Interviewer: A phenylalanine sits among the helices of this site, with leucine and isoleucine nearby and charged residues around them. The target is a Gram-negative pili assembly chaperone from Prochlorococcaceae, possibly just one domain of it.

The target sequence is: MKDLVTTSDTVIGSLCREVDGIRHRCRSLLEAMAKCNDESLSCRLKREFQQLSNRRIVLLETAKDMQSKGIEDKLSIAFLIEISSRPLAL

The starting binder, a nanobody, is: QVQLQESGGGLVQAGGSLRLSCAASGSISSLSVMGWYRQAPGKEREFVAAIESSGITDYADSVKGRFTISRDNAKNTVYLQMNSLKPEDTAVYYCAVSTRRGGIRKYWGQGTQVTVSS

Both chains are numbered sequentially, with no antibody scheme. What do we know going in?

Designer: Every structure and every verdict on binding here is computed, not measured. The target's phenylalanine is Phe79, met by the binder's Val33 and Ile104. We compare each mutant with the template, our best design so far. Mutations are always in the binder.

Interviewer: What does Ser98Ala do in CDR3?

Designer: It is predicted to bind far more tightly, and becomes the template. Serine lies against the target's Leu75, while alanine reaches both Leu75 and Phe79. Dropping a hydroxyl probably suits this greasy spot. The binder's Gly102 and Lys106 also gain hydrogen bonds to the target's Arg17 and Ser76.

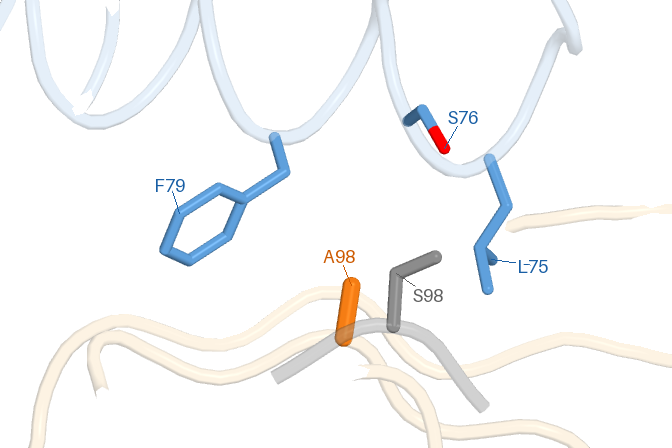
Ser98Ala near Leu75, Ser76 and Phe79, with the old side chain gray, the new one orange and target residues blue. Dashes in these pictures mark polar contacts in a single prediction; some don't hold up in repeat predictions, and the text doesn't count them.

Interviewer: And Ile104Asn, in the same loop?

Designer: That mutant is predicted to bind far more weakly. Isoleucine nestles among the target's Ile12, Cys16, Ser76 and Phe79; with asparagine, the binder cannot be placed reliably. A short polar amide seems a poor substitute on this largely nonpolar patch.

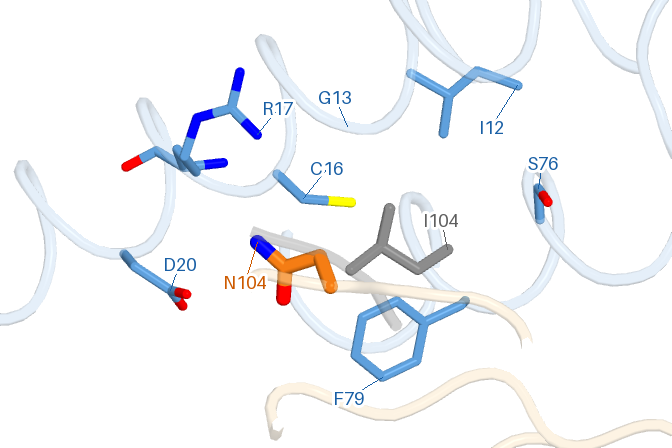
Ile104Asn with the target's Ile12, Cys16, Ser76 and Phe79.

Interviewer: How about Leu31Trp/Ser53Thr, in CDR1 and CDR2?

Designer: Predicted binding is about the same, so the template stays. Tryptophan keeps leucine's contacts with the target's Ile83 and Arg86, trading Glu82 for Arg23. Threonine loses serine's hydrogen bonds to Glu82. A gain may offset a loss, but the pair cannot show that.

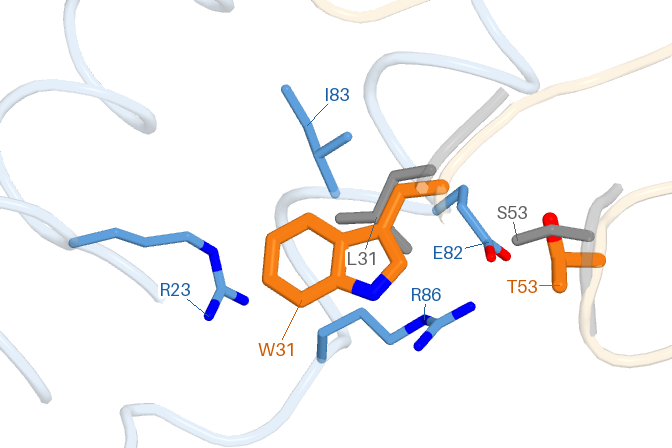
Leu31Trp/Ser53Thr with the target's Arg23, Glu82, Ile83 and Arg86.

Interviewer: What happens with Val33Trp/Gly103Phe, in CDR1 and CDR3?

Designer: The prediction is for much weaker binding. Val33 fits against the target's Leu75, Ala78 and Phe79, and Gly103 skims the helix bearing Cys16. With both aromatics, no dependable arrangement emerges. Crowding is plausible, though either mutation could be responsible.

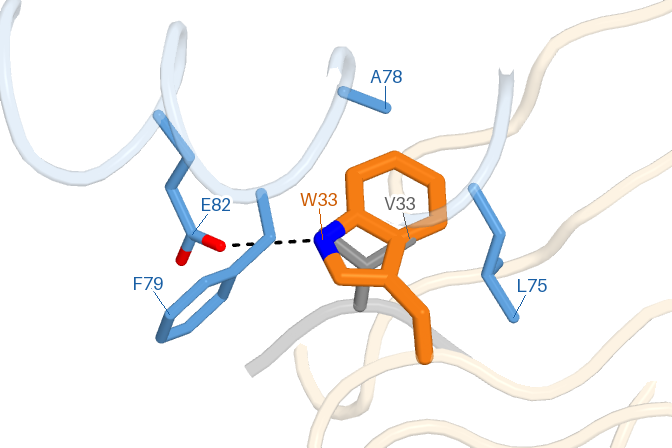
Val33Trp with the target's Leu75, Ala78, Phe79 and Glu82.

Interviewer: And Gly103Arg/Ile104Arg?

Designer: This pair is predicted to bind far more weakly. Neither arginine holds a lasting contact, so isoleucine's packing is gone, along with backbone hydrogen bonds to the target's Glu82 and Arg17. Two long, charged side chains probably suit this patch badly.

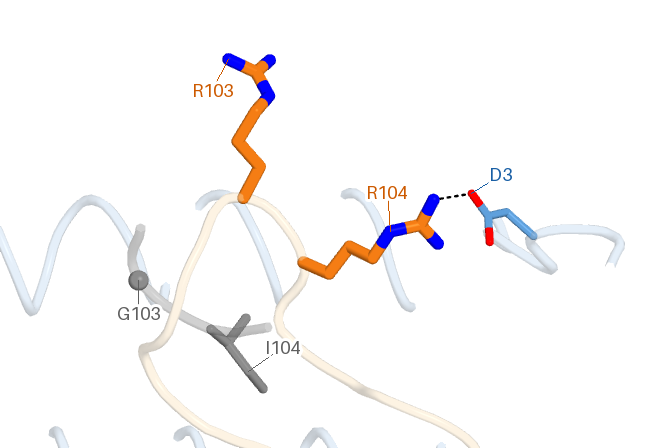
Gly103Arg/Ile104Arg near the target's Asp3, with the old binder overlaid on the new pose.

Interviewer: What about Val33Ile?

Designer: It is expected to bind more weakly. Isoleucine meets the same target residues, Leu75, Ala78 and Phe79, but the binder's Ser53 and Ser54 lose their backbone hydrogen bonds to the target's Glu82. One extra carbon may be enough to push CDR2 out of place.

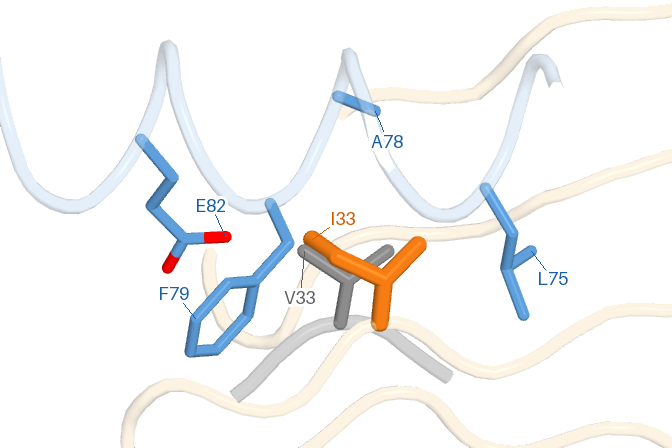
Val33Ile with the target's Leu75, Ala78, Phe79 and Glu82.

Interviewer: How does Ile104Glu fare?

Designer: Weaker binding is predicted. Glutamate still touches the target's Cys16 and Phe79 and forms a hydrogen bond with Ser76, but loses Ile12. That bond probably cannot repay the cost of putting a charge among nonpolar neighbors.

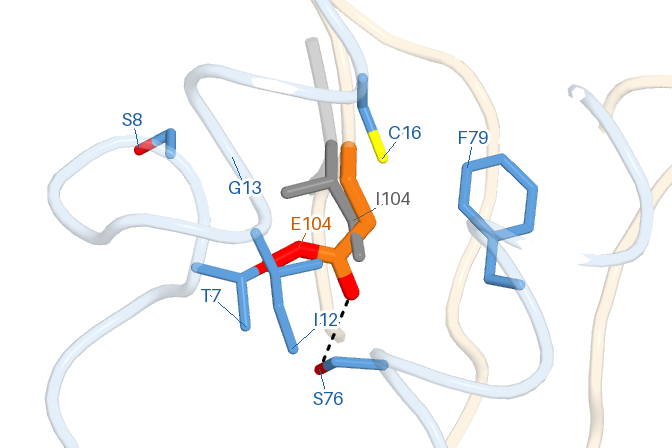
Ile104Glu with the target's Ile12, Cys16, Ser76 and Phe79.

Interviewer: And Ile104Met?

Designer: This one is predicted to bind more tightly, and takes over as template. Methionine keeps all four of isoleucine's partners and, in this model, also reaches the target's Asp9. Its flexible, unbranched chain may follow the surface better while staying nonpolar.

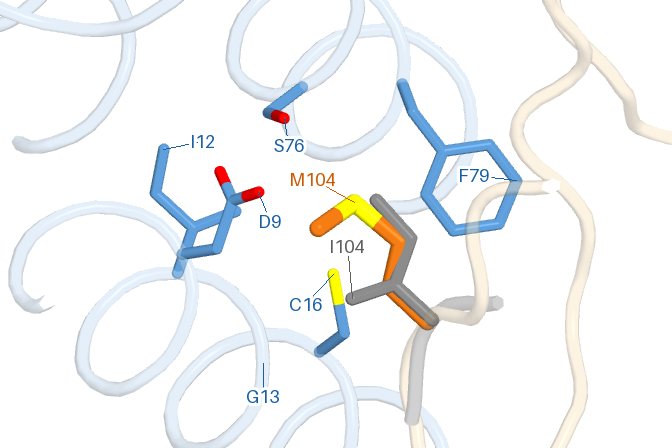
Ile104Met with the target's Asp9, Ile12, Cys16, Ser76 and Phe79.

Interviewer: What comes of Ser32Asn/Glu52Arg, in CDR1 and CDR2?

Designer: Tighter binding is predicted, and both mutations enter the template. Glu52 sits close to the target's Glu82, a like charge; arginine instead rests against Ile81 and Glu82. The binder's Ser54 gains a hydrogen bond to Glu82, while position 32 only grazes the target either way. Relief of repulsion is a reasonable guess, but neither mutation appears alone.

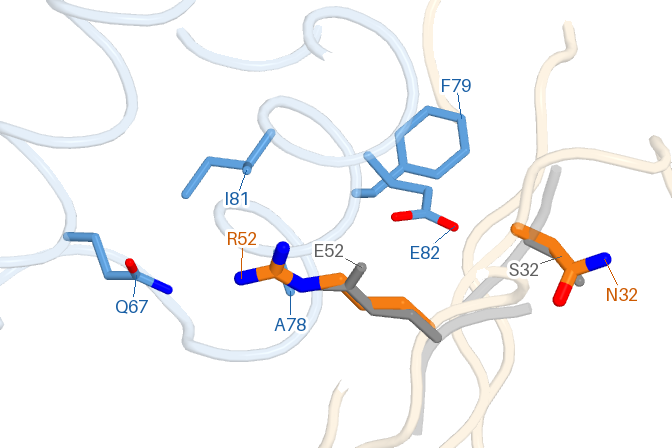
Ser32Asn/Glu52Arg with the target's Phe79, Ile81 and Glu82.

Interviewer: And Ala98Phe/Gly102Arg, both in CDR3?

Designer: Together they are predicted to bind much more weakly. Phenylalanine adds the target's Ser76 to alanine's contacts, but the binder's Tyr37 loses its hydrogen bond to the target's Leu75 backbone. Arg102 gives up glycine's backbone bond to Arg17 and finds no stable replacement.

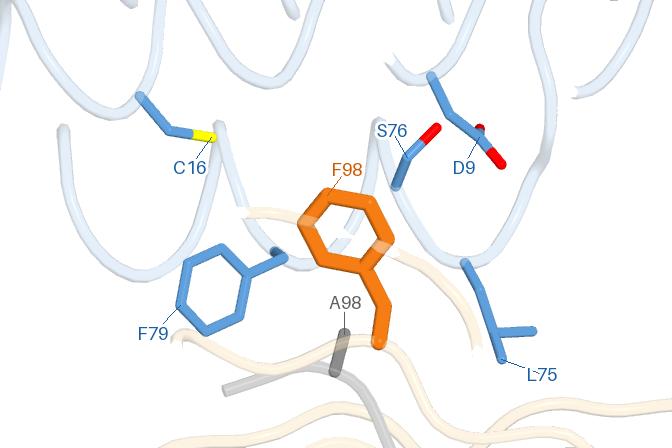
Ala98Phe with the target's Leu75, Ser76 and Phe79.

Interviewer: What about Gly102Arg/Arg105Leu?

Designer: There is little change in predicted binding, and we keep the template. Position 102 goes from bonding with the target's Arg17 to brushing it. Leu105 swaps a salt bridge with Asp3 for nonpolar contact with Val5. Both lost interactions look dispensable.

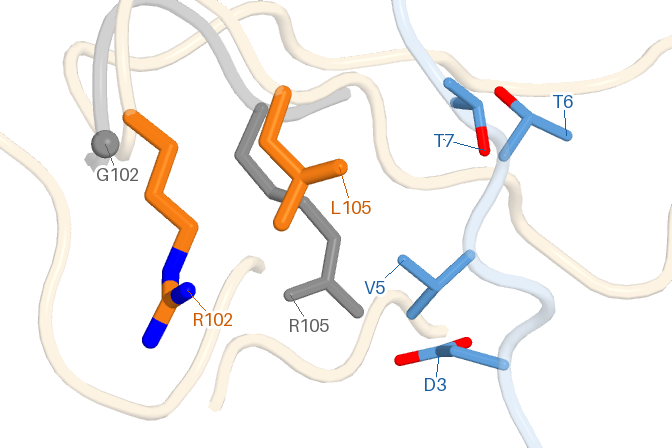
Gly102Arg/Arg105Leu with the target's Asp3, Val5, Thr6 and Thr7.

Interviewer: And Gly102Arg alone?

Designer: It is predicted to bind about as well as the template, which stays. The backbone bond goes, and arginine merely skims the target's Arg17 and Asp20. There seems to be room for it here.

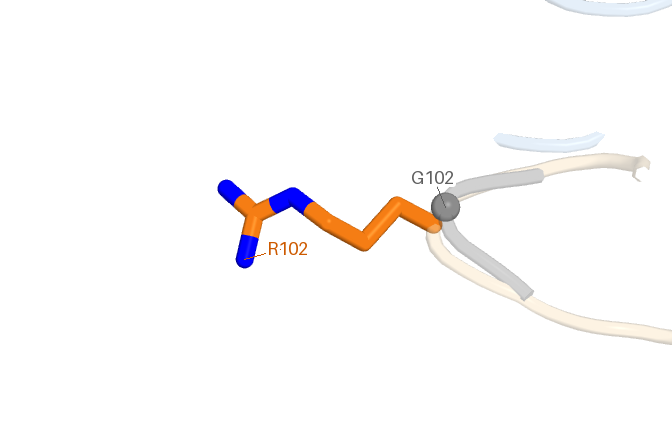
Gly102Arg, with no target residue near enough to draw.

Interviewer: What does Ala98Phe do alone?

Designer: It is predicted to bind more weakly, though the drop is smaller than with Gly102Arg alongside. The ring again adds the target's Ser76, and the binder's Tyr37 again loses its bond to Leu75. New salt bridges to the target's Glu82 and Lys74 do not compensate. The ring probably wedges the surfaces out of their fit.

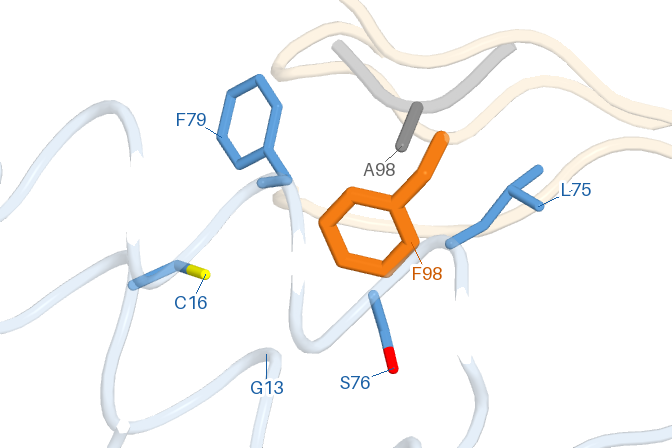
Ala98Phe with the target's Cys16, Leu75, Ser76 and Phe79.

Interviewer: How about Gly102Trp/Tyr107Asn, in CDR3?

Designer: Predicted binding holds about level, so neither is kept. Tryptophan loses glycine's bond to the target's Arg17 and only brushes Arg17 and Asp20. Position 107 has no persistent contact before or after, which may explain its tolerance.

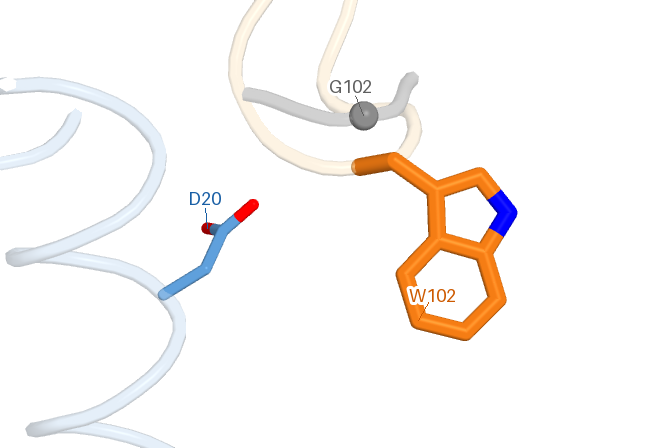
Gly102Trp near the target's Asp20.

Interviewer: And Gly35Leu, in CDR1?

Designer: The mutant is expected to bind more weakly. Glycine hardly meets the target's Leu75, whereas leucine presses against Lys74 and Leu75. However, the binder's Tyr37 loses its hydrogen bonds to Asp73 and Leu75, and its packing. The space glycine leaves apparently lets that tyrosine engage.

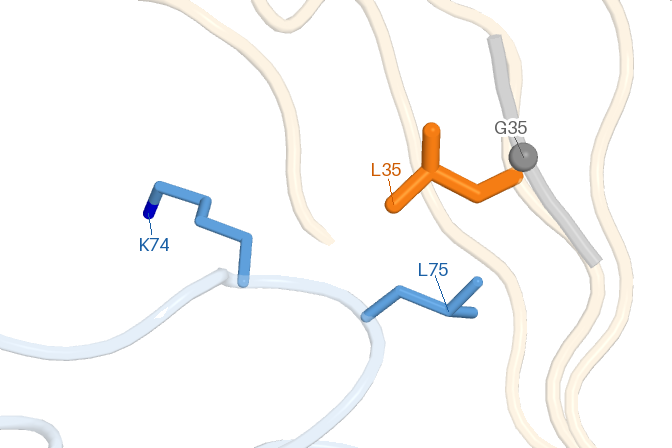
Gly35Leu with the target's Lys74 and Leu75.

Interviewer: What of Asn32Lys/Thr99Met, in CDR1 and CDR3?

Designer: Binding comes out weaker in the prediction. Both positions graze the target's Phe79 before and after, and position 32 loses a faint touch on Glu82. Some contacts with the target's Met1 and Ile81 also go, but these shifts do not clearly explain the result.

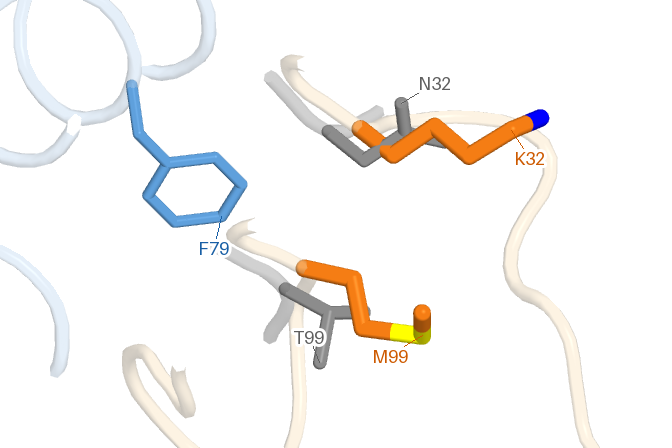
Asn32Lys/Thr99Met near the target's Phe79.

Interviewer: And Arg105Gln?

Designer: Predicted binding is essentially unchanged, and the template stands. Glutamine loses the salt bridge to the target's Asp3 and makes no lasting contact. That bridge, to a loop near the chain's start, probably contributes little.

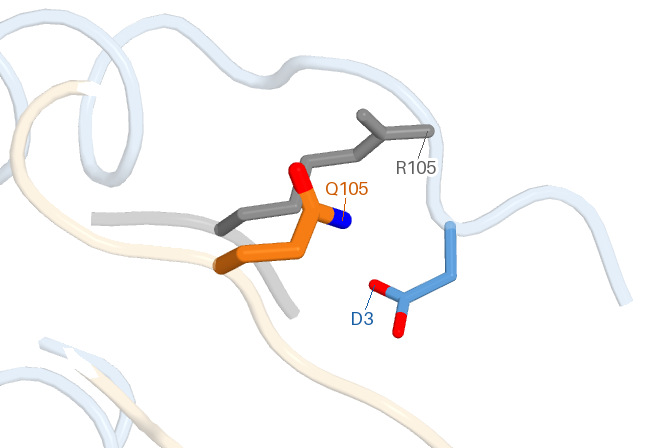
Arg105Gln near the target's Asp3.

Interviewer: Which design comes out best overall?

Designer: The one carrying Ser32Asn/Glu52Arg/Ser98Ala/Ile104Met. It is predicted to bind far more tightly than the starting nanobody, with a confidently modelled interface.

Its sequence is: QVQLQESGGGLVQAGGSLRLSCAASGSISSLNVMGWYRQAPGKEREFVAAIRSSGITDYADSVKGRFTISRDNAKNTVYLQMNSLKPEDTAVYYCAVATRRGGMRKYWGQGTQVTVSS

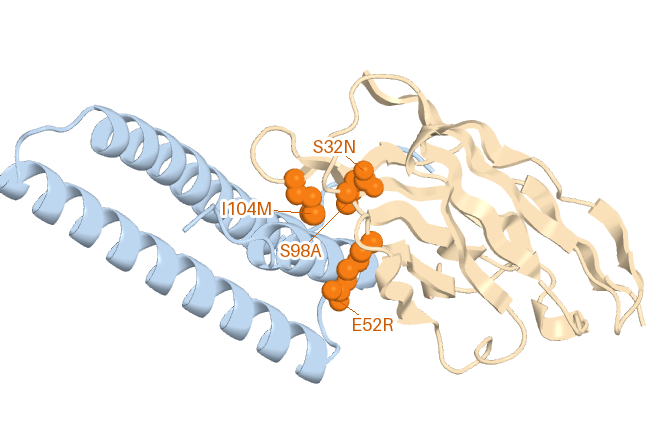
The whole final complex, with the target pale blue, the binder pale orange and side chains that differ from the start as orange spheres.

Interviewer: So what does this target want from a binder?

Designer: The predictions favor a close nonpolar fit around the target's Leu75 and Phe79. On the binder, that means valine at 33, a small alanine at 98, and a hydrophobic chain at 104, best of those tried being methionine, reaching Ile12 and Cys16. Glycine at 35 appears to leave Tyr37 free to bond with the target's Asp73 and Leu75.

Around that core, the favored design offers Ser53 and Ser54 to the target's Glu82, with Arg52 beside them and Asn32 arriving in the same mutant. Its Arg100 pairs with the target's Asp20, and Lys106 with Asp9 and Asp73, though no mutant tests those two positions. Binder positions 102, 105 and 107 look tolerant.

The predictions argue against extra bulk at 33, 35 or 98, against polar or charged side chains at 104, and probably against an acid facing Glu82. Added contacts do not help when they come at the cost of the fit around them.